User: The target is a bacterial DUF2442 domain-containing protein: MEKLGPRVCVRIVSPSSGFKVKVEFDNGSKKEIDLEPYLHGPVFEPIRDNPALFRAMKIEGGTIAWPNGADIDPDVLYYGLKPARMEHSESARL

The starting design is a nanobody: EVQLVESGGGLVQPGGSLTLSCAASGFTISDYFMAWYRQAPGKKRELVAGIHDDKQINYADSVKGRFTISRDNAKNSVYLQMNSLRAEDTAVYYCAAFRLGEEVEPNSNYWGQGTLVTVSS

Predicted structure:
């Protein structure tokens, strides 16, 4: 139906270094992903600024989530989609 | 066997104070991000406060300046001091534990049974 492939869910996540995580999806795919580009905006700022909060990640709704309710769409993680904040940088071109 | 047991809930008037306690057994809290959540009827459970050490503390905006989280690793316990309570603080309060730096699977976090706080209006 959509341009992207089947929906995938995060099955396992573990922090590695910095803001990088090792992720295994329910289709068996494994990736190491740098989450830094996604950790912007009000709900993510505490996660970016507090290493213990970042490392306290959990899996909820088939994706990476944090204790404060922040989450990242698993399709964003699996397909490497741009974070929404990248669209804000276009206003600076004016 | 892992267990988190909350205590200290009860009925309190607006402007009053309560201290919640969470005692952990079956694991040591030192390597965990310990948190208090609350859930009011018909609402999603929300993070109230979380702590790893005294420099790594997070509060919900709605409780900043009124609530203080603390931990005592020697007693394997976490506390929530709630001051200036409001009717909106009425909820079941849950203790939770999130292990740092480990593989995370669905439902791998630990949760207590909850303790009810009622702030009379």
């Amino acid at each position: 139906m959509e341009k992207l492939g089947p929906r995938v869910c995060v099955r396992i996540v573990s922090p590695s270094s910095g803001f990088k995580v090792k992720v295994e999806f329910d289709n068996g795919s494994k990736k190491e992903i740098d989450l830094e580009p996604y950790l912007h905006g009000p709900v993510f700022e505490p996660i970016r600024d507090n290493p213990a909060l970042f490392r306290a990640m959990k899996i909820e709704g088939g994706t990476i989530a944090w204790p404060n309710g922040a989450d990242i769409d698993p399709d964003v993680l699996y397909y490497g989609l741009k974070p929404a904040r990248m669209e804000h940088s276009e206003s600076a071109r004016l | 066997e892992v267990q988190l047991v909350e205590s200290g809930g009860g009925l309190v008037q607006p402007g009053g104070s309560l201290t919640l306690s969470c005692a952990a057994s079956g694991f040591t809290i030192s390597d965990y991000f310990m948190a208090w959540y609350r859930q009011a009827p018909g609402k999603k459970r929300e993070l109230v406060a979380g702590i790893h050490d005294d420099k790594q503390i997070n509060y919900a905006d709605s409780v900043k300046g009124r609530f203080t989280i603390s931990r005592d690793n020697a007693k394997n316990s976490v506390y929530l001091q709630m001051n200036s309570l409001r009717a909106e603080d009425t909820a079941v309060y849950y203790c939770a534990a999130f292990r740092l730096g480990e593989e995370v699977e669905p439902n791998s976090n630990y949760w207590g049974q909850g303790t009810l706080v009622t702030v009379s209006s």

How does it sit on the target?

Expert: Every structure and binding outcome here comes from computation, not experiment. Numbering runs sequentially along each chain, without an antibody scheme.

Binder F33 in CDR1 and H52, Q56 and N58 in CDR2 cover the target helix around A52 and L53. Framework Y37 and L47 meet the target loop at P67. CDR3 reaches from the helix to the target's strands, where binder V104 forms a backbone hydrogen bond with target V13. This design is the current lead.

User: Would F98G/V104I make a stronger or weaker binder?

Expert: Weaker, by prediction. In the current lead, binder F98 rests on target A56, K58 and P67, and binder V104 on target V13 and K58. The variant cannot be placed reliably. Losing the ring is a plausible cost, but the swaps are not separated.

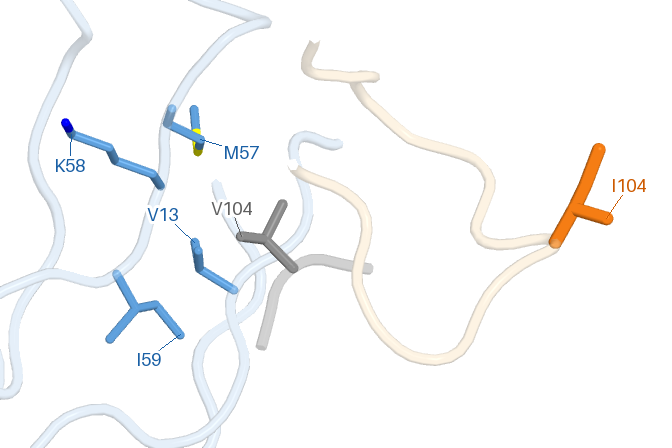
V104I overlaid on the earlier pose, with the old side chain gray, the new one orange and target V13, M57, K58 and I59 blue. Each close-up shows one of several predicted models, with close polar atoms joined by dashes; the text follows the consensus of the predictions, so the two can differ.

User: Does it bind better with E105R?

Expert: No, it is predicted to bind worse. Binder E105 in CDR3 only grazes target R11, I12 and I59. Arginine might repel R11, though there is no dependable pose to check.

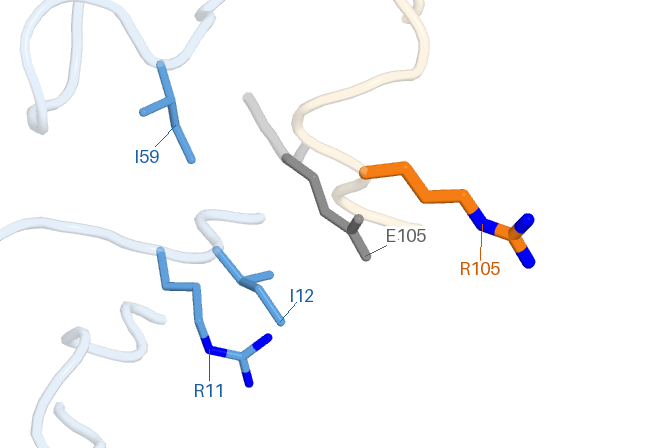
E105R overlaid on the earlier pose, beside target R11, I12 and I59.

User: How does predicted affinity change with L100K/V104L/E105Y?

Expert: It falls. Binder L100 lies against target R55 and A56, so lysine could bring like charges together. With three CDR3 swaps and an uncertain pose, the cause stays open.

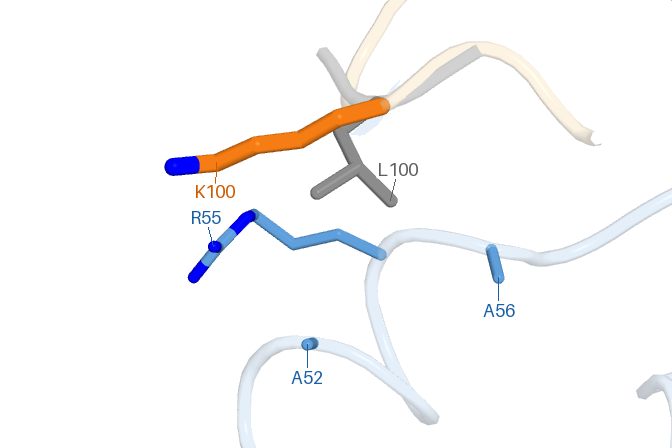
L100K overlaid on the earlier pose, beside target A52, R55 and A56.

User: Is G101T/V104H deleterious to binding?

Expert: Yes, it is predicted to be. Binder G101 skims target P15 and R55. Threonine may restrict the loop, or polar histidine may suit target V13 less than valine does, but the new contacts are unresolved.

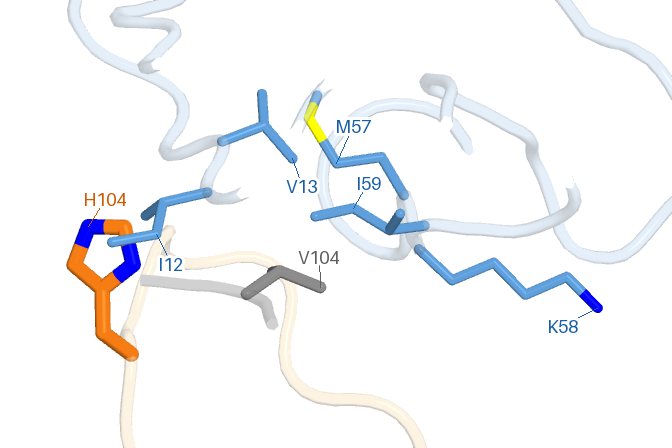
V104H overlaid on the earlier pose, near target V13, M57 and K58.

User: After Q56N/F98H, how well does it bind?

Expert: Probably about as well as before. Binder N56 keeps the amide's hydrogen bond to the backbone of target A52. Binder H98 still meets target P67 but leaves A56 and K58, suggesting a smaller ring can serve. The start remains the current lead.

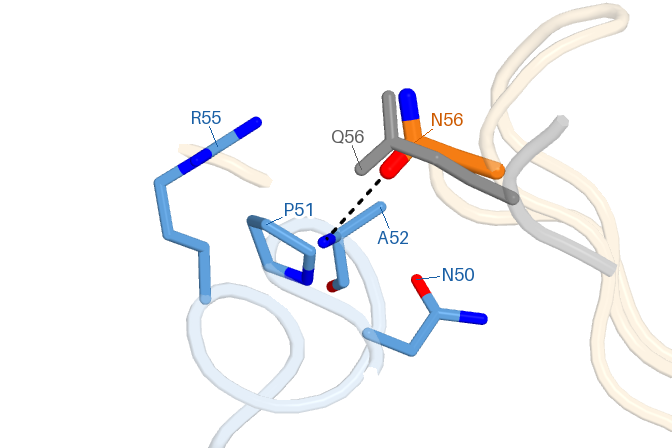
Q56N beside target N50, P51, A52 and R55.

User: Is F33W/N58S favourable or unfavourable?

Expert: Neither; the prediction looks neutral. Binder W33 covers target A52, L53, A56 and P67 as phenylalanine does, while the shorter binder S58 lets go of target L53. Neither swap is kept.

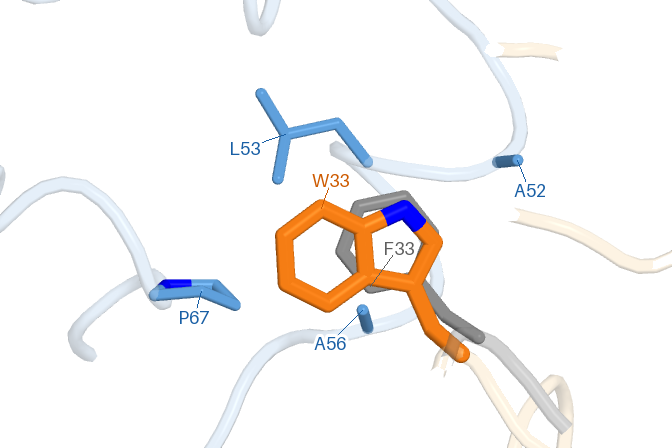
F33W beside target A52, L53, A56 and P67.

User: Would H52G/V104I/E105R give a stronger or weaker binder?

Expert: Much stronger, by prediction, and it becomes the current lead. Binder G52 only brushes target A52, where histidine rested, and binder Q56 loses its hold on that residue. Meanwhile binder D53 gains a salt bridge to target R55, perhaps because removing the ring lets CDR2 settle differently.

Binder I104 keeps the backbone bond to target V13 and adds contact with M57, while binder R105 lies against target I12. E105R alone is predicted to hurt, so context appears to matter, and no single swap earns the credit.

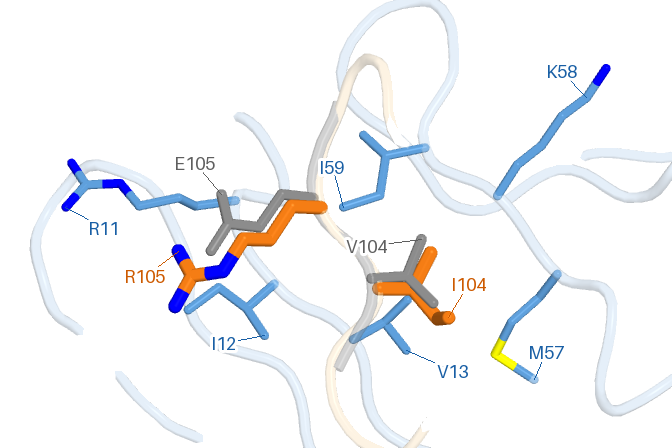
V104I/E105R among target R11, I12, V13, M57, K58 and I59.

User: Does it bind better with D53L?

Expert: No, predicted binding is far worse, and no reliable pose emerges. Leucine lacks the charge that pairs binder D53 with target R55, which likely explains the drop.

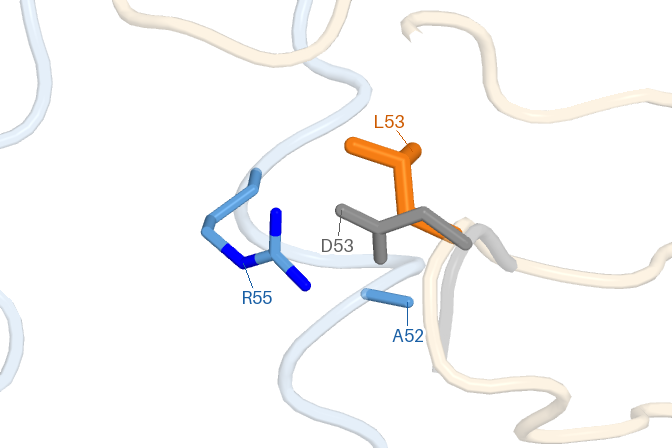
D53L overlaid on the earlier pose, beside target A52 and R55.

User: What does D53I do to predicted affinity?

Expert: It falls sharply, again with no trustworthy placement. A differently branched hydrocarbon apparently cannot replace the salt bridge to target R55 either.

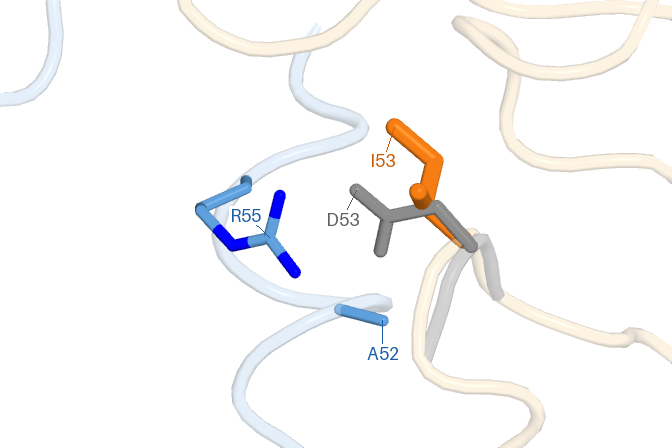
D53I overlaid on the earlier pose, beside target A52 and R55.

User: Is N109D deleterious?

Expert: No, it is predicted to be advantageous and joins the current lead. Binder N109 in CDR3 hardly reaches target K58, whereas aspartate forms a salt bridge with it. The two side chains are nearly the same size, so charge is the likely benefit.

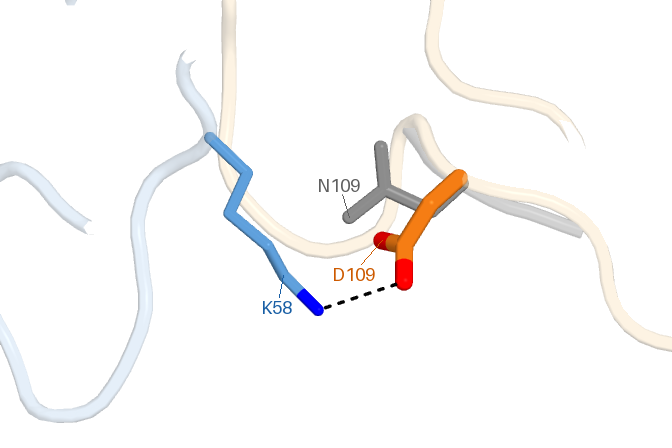
N109D beside target K58.

User: How well does it bind after Q56N/R99G?

Expert: Probably less well than before. Binder residue 56 shifts from target N50 to A52, and binder residue 99 only grazes target R55 either way. Binder I104 gains target P15, but the bridge from binder D53 to target R55 disappears. That loss may be the cost, and either swap could cause it.

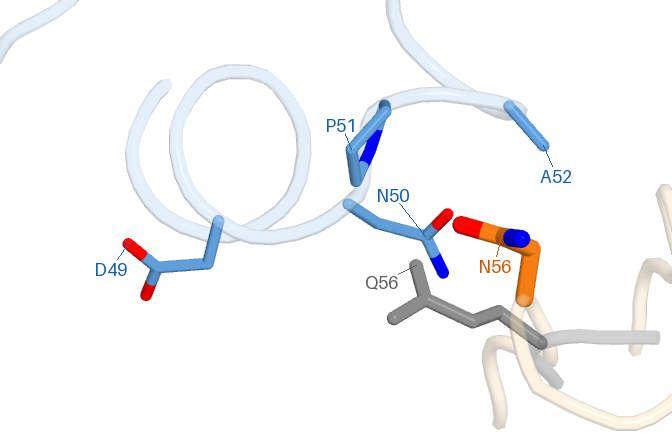
Q56N beside target D49, N50, P51 and A52.

User: Is G52A favourable or unfavourable?

Expert: Unfavourable in the prediction. The added methyl group and binder Q56 both settle against target A52, while binder D53 loses target R55. The extra packing seems a poor trade for the salt bridge.

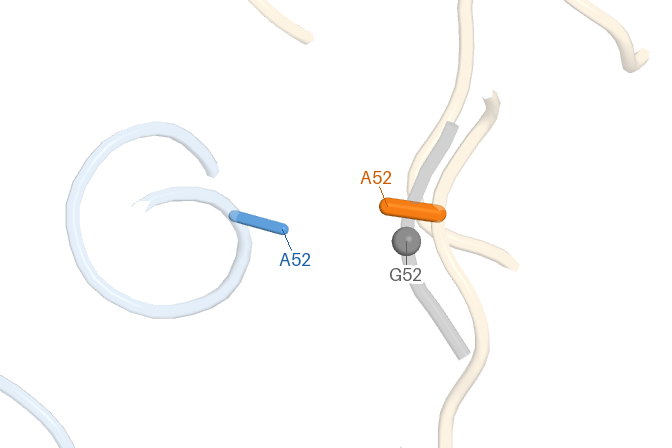
Binder G52A beside target A52.

User: Would Q56M make it stronger or weaker?

Expert: Neither; predicted binding is comparable. Binder Q56 touches target N50, and methionine extends that contact to P51 without evident benefit. Glutamine stays.

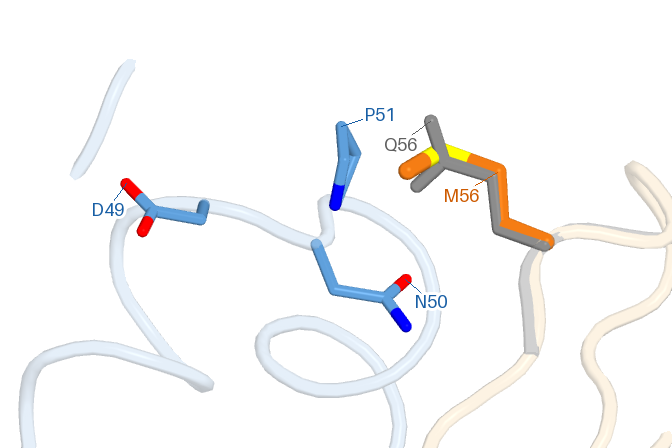
Q56M beside target D49, N50 and P51.

User: Does it bind better with G52L?

Expert: No, it is predicted to bind worse. Binder L52 and Q56 press on target A52, and binder D53 again parts from target R55. Histidine, alanine and leucine at binder position 52 all go without this bridge, suggesting that it needs the room or backbone freedom of glycine.

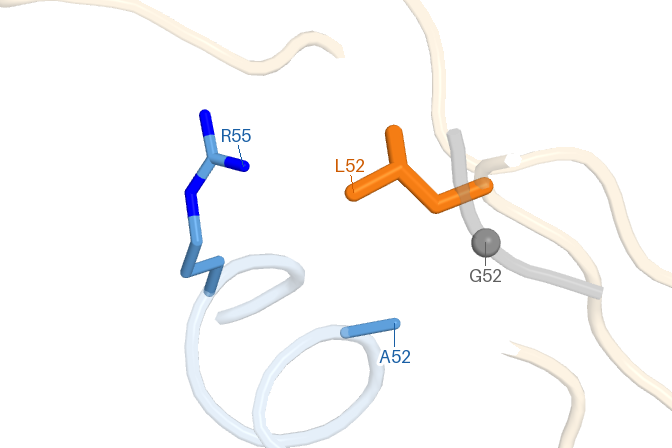
Binder G52L beside target A52 and R55.

User: Describe the change in predicted affinity with F33Y/N58Y.

Expert: It rises, making this variant the current lead. Binder Y33 keeps target A52, L53 and A56 but gives up P67. Binder Y58 rests on target P46, which asparagine only skimmed, and binder Q56 regains its hydrogen bond to the backbone of target A52. The longer reach of binder Y58 may help, though neither tyrosine is tested alone.

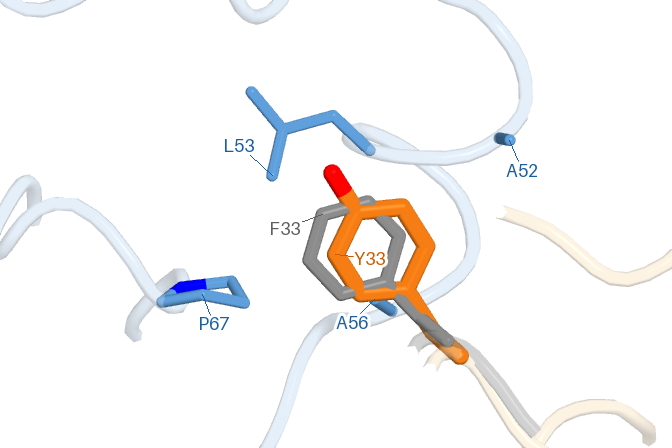
F33Y beside target A52, L53, A56 and P67.

User: Is Q56G/E103V deleterious?

Expert: Yes, by prediction. Binder G56 loses glutamine's contacts with target N50, P51 and A52, including the hydrogen bond. Binder residue 103 leaves target I12 and S14 for I59, and takes over the backbone bond to target V13 from binder I104. CDR3 thus seems to slide along the strand, making new contacts with target V10 and I12. Either disturbance could be responsible.

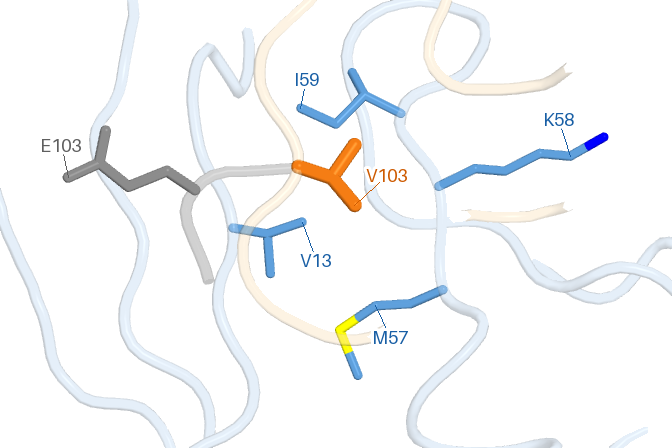
E103V with the old binder overlaid on the new pose, near target V13, M57, K58 and I59.

User: After Y33V, how well does it bind?

Expert: Probably far less well. Binder V33 keeps target A56 but no longer reaches A52 or L53. Binder Q56 also loses its hydrogen bond, and binder L100 comes off target A56. Despite small gains elsewhere, valine looks too short to cover the helix.

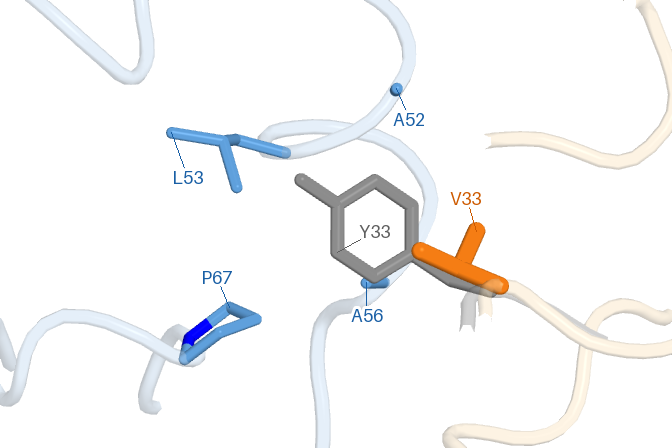
Y33V beside target A52, L53, A56 and P67.

User: Is Y33L/F98V favourable or unfavourable?

Expert: Strongly unfavourable, by prediction. Binder L33 holds target A52 and A56 but loses L53, while binder V98 trades target K58 and P67 for A56. Branched side chains probably cover these surfaces less well than rings, though each swap's share is unknown.

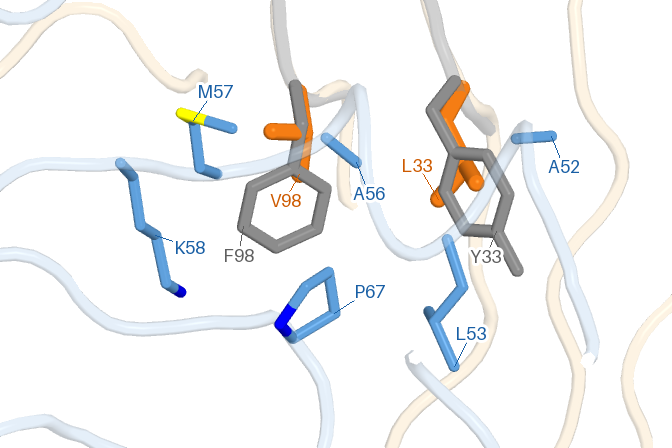
Y33L/F98V among target A52, L53, A56, K58 and P67.

User: Which design comes out best overall?

Expert: The one carrying F33Y/H52G/N58Y/V104I/E105R/N109D. It is predicted to bind far better than the start, with a confidently modelled interface.

Its sequence is: EVQLVESGGGLVQPGGSLTLSCAASGFTISDYYMAWYRQAPGKKRELVAGIGDDKQIYYADSVKGRFTISRDNAKNSVYLQMNSLRAEDTAVYYCAAFRLGEEIRPNSDYWGQGTLVTVSS

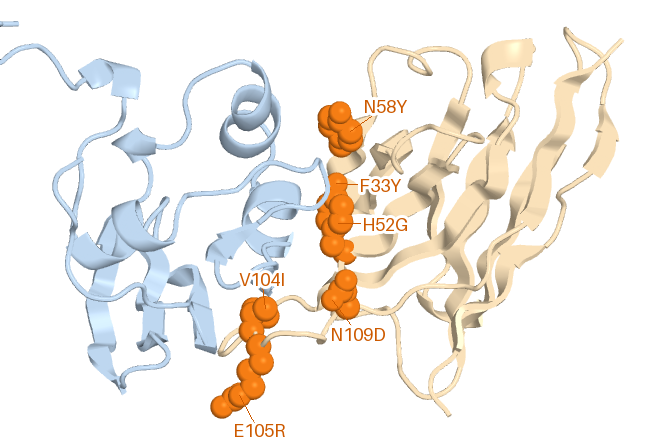
The whole final complex, with the target pale blue, the binder pale orange and side chains that differ from the start as orange spheres.

User: What does this target want from a binder?

Expert: The predictions favour acidic side chains facing its positive charges: binder D53 and D54 at target R55, and binder D109 at target K58. They also favour glycine at binder 52, which appears to let D53 reach its partner.

For packing, they favour aromatic rings: binder 33 over target A52, L53 and A56, binder 98 against target P67, and possibly binder 58 on target P46. Binder Y37, L47 and L100 complete that surface, while binder 56 tolerates glutamine, methionine and, in one setting, asparagine. Along the strand, the best design pairs the backbone of hydrophobic binder I104 with target V13 and lays binder R105 on target I12, despite nearby target R11. Those two swaps are supported only together with H52G.

The predictions argue against hydrophobic residues at binder 53, anything larger than glycine at 52, and replacing the rings at 33 and 98 with smaller aliphatic side chains.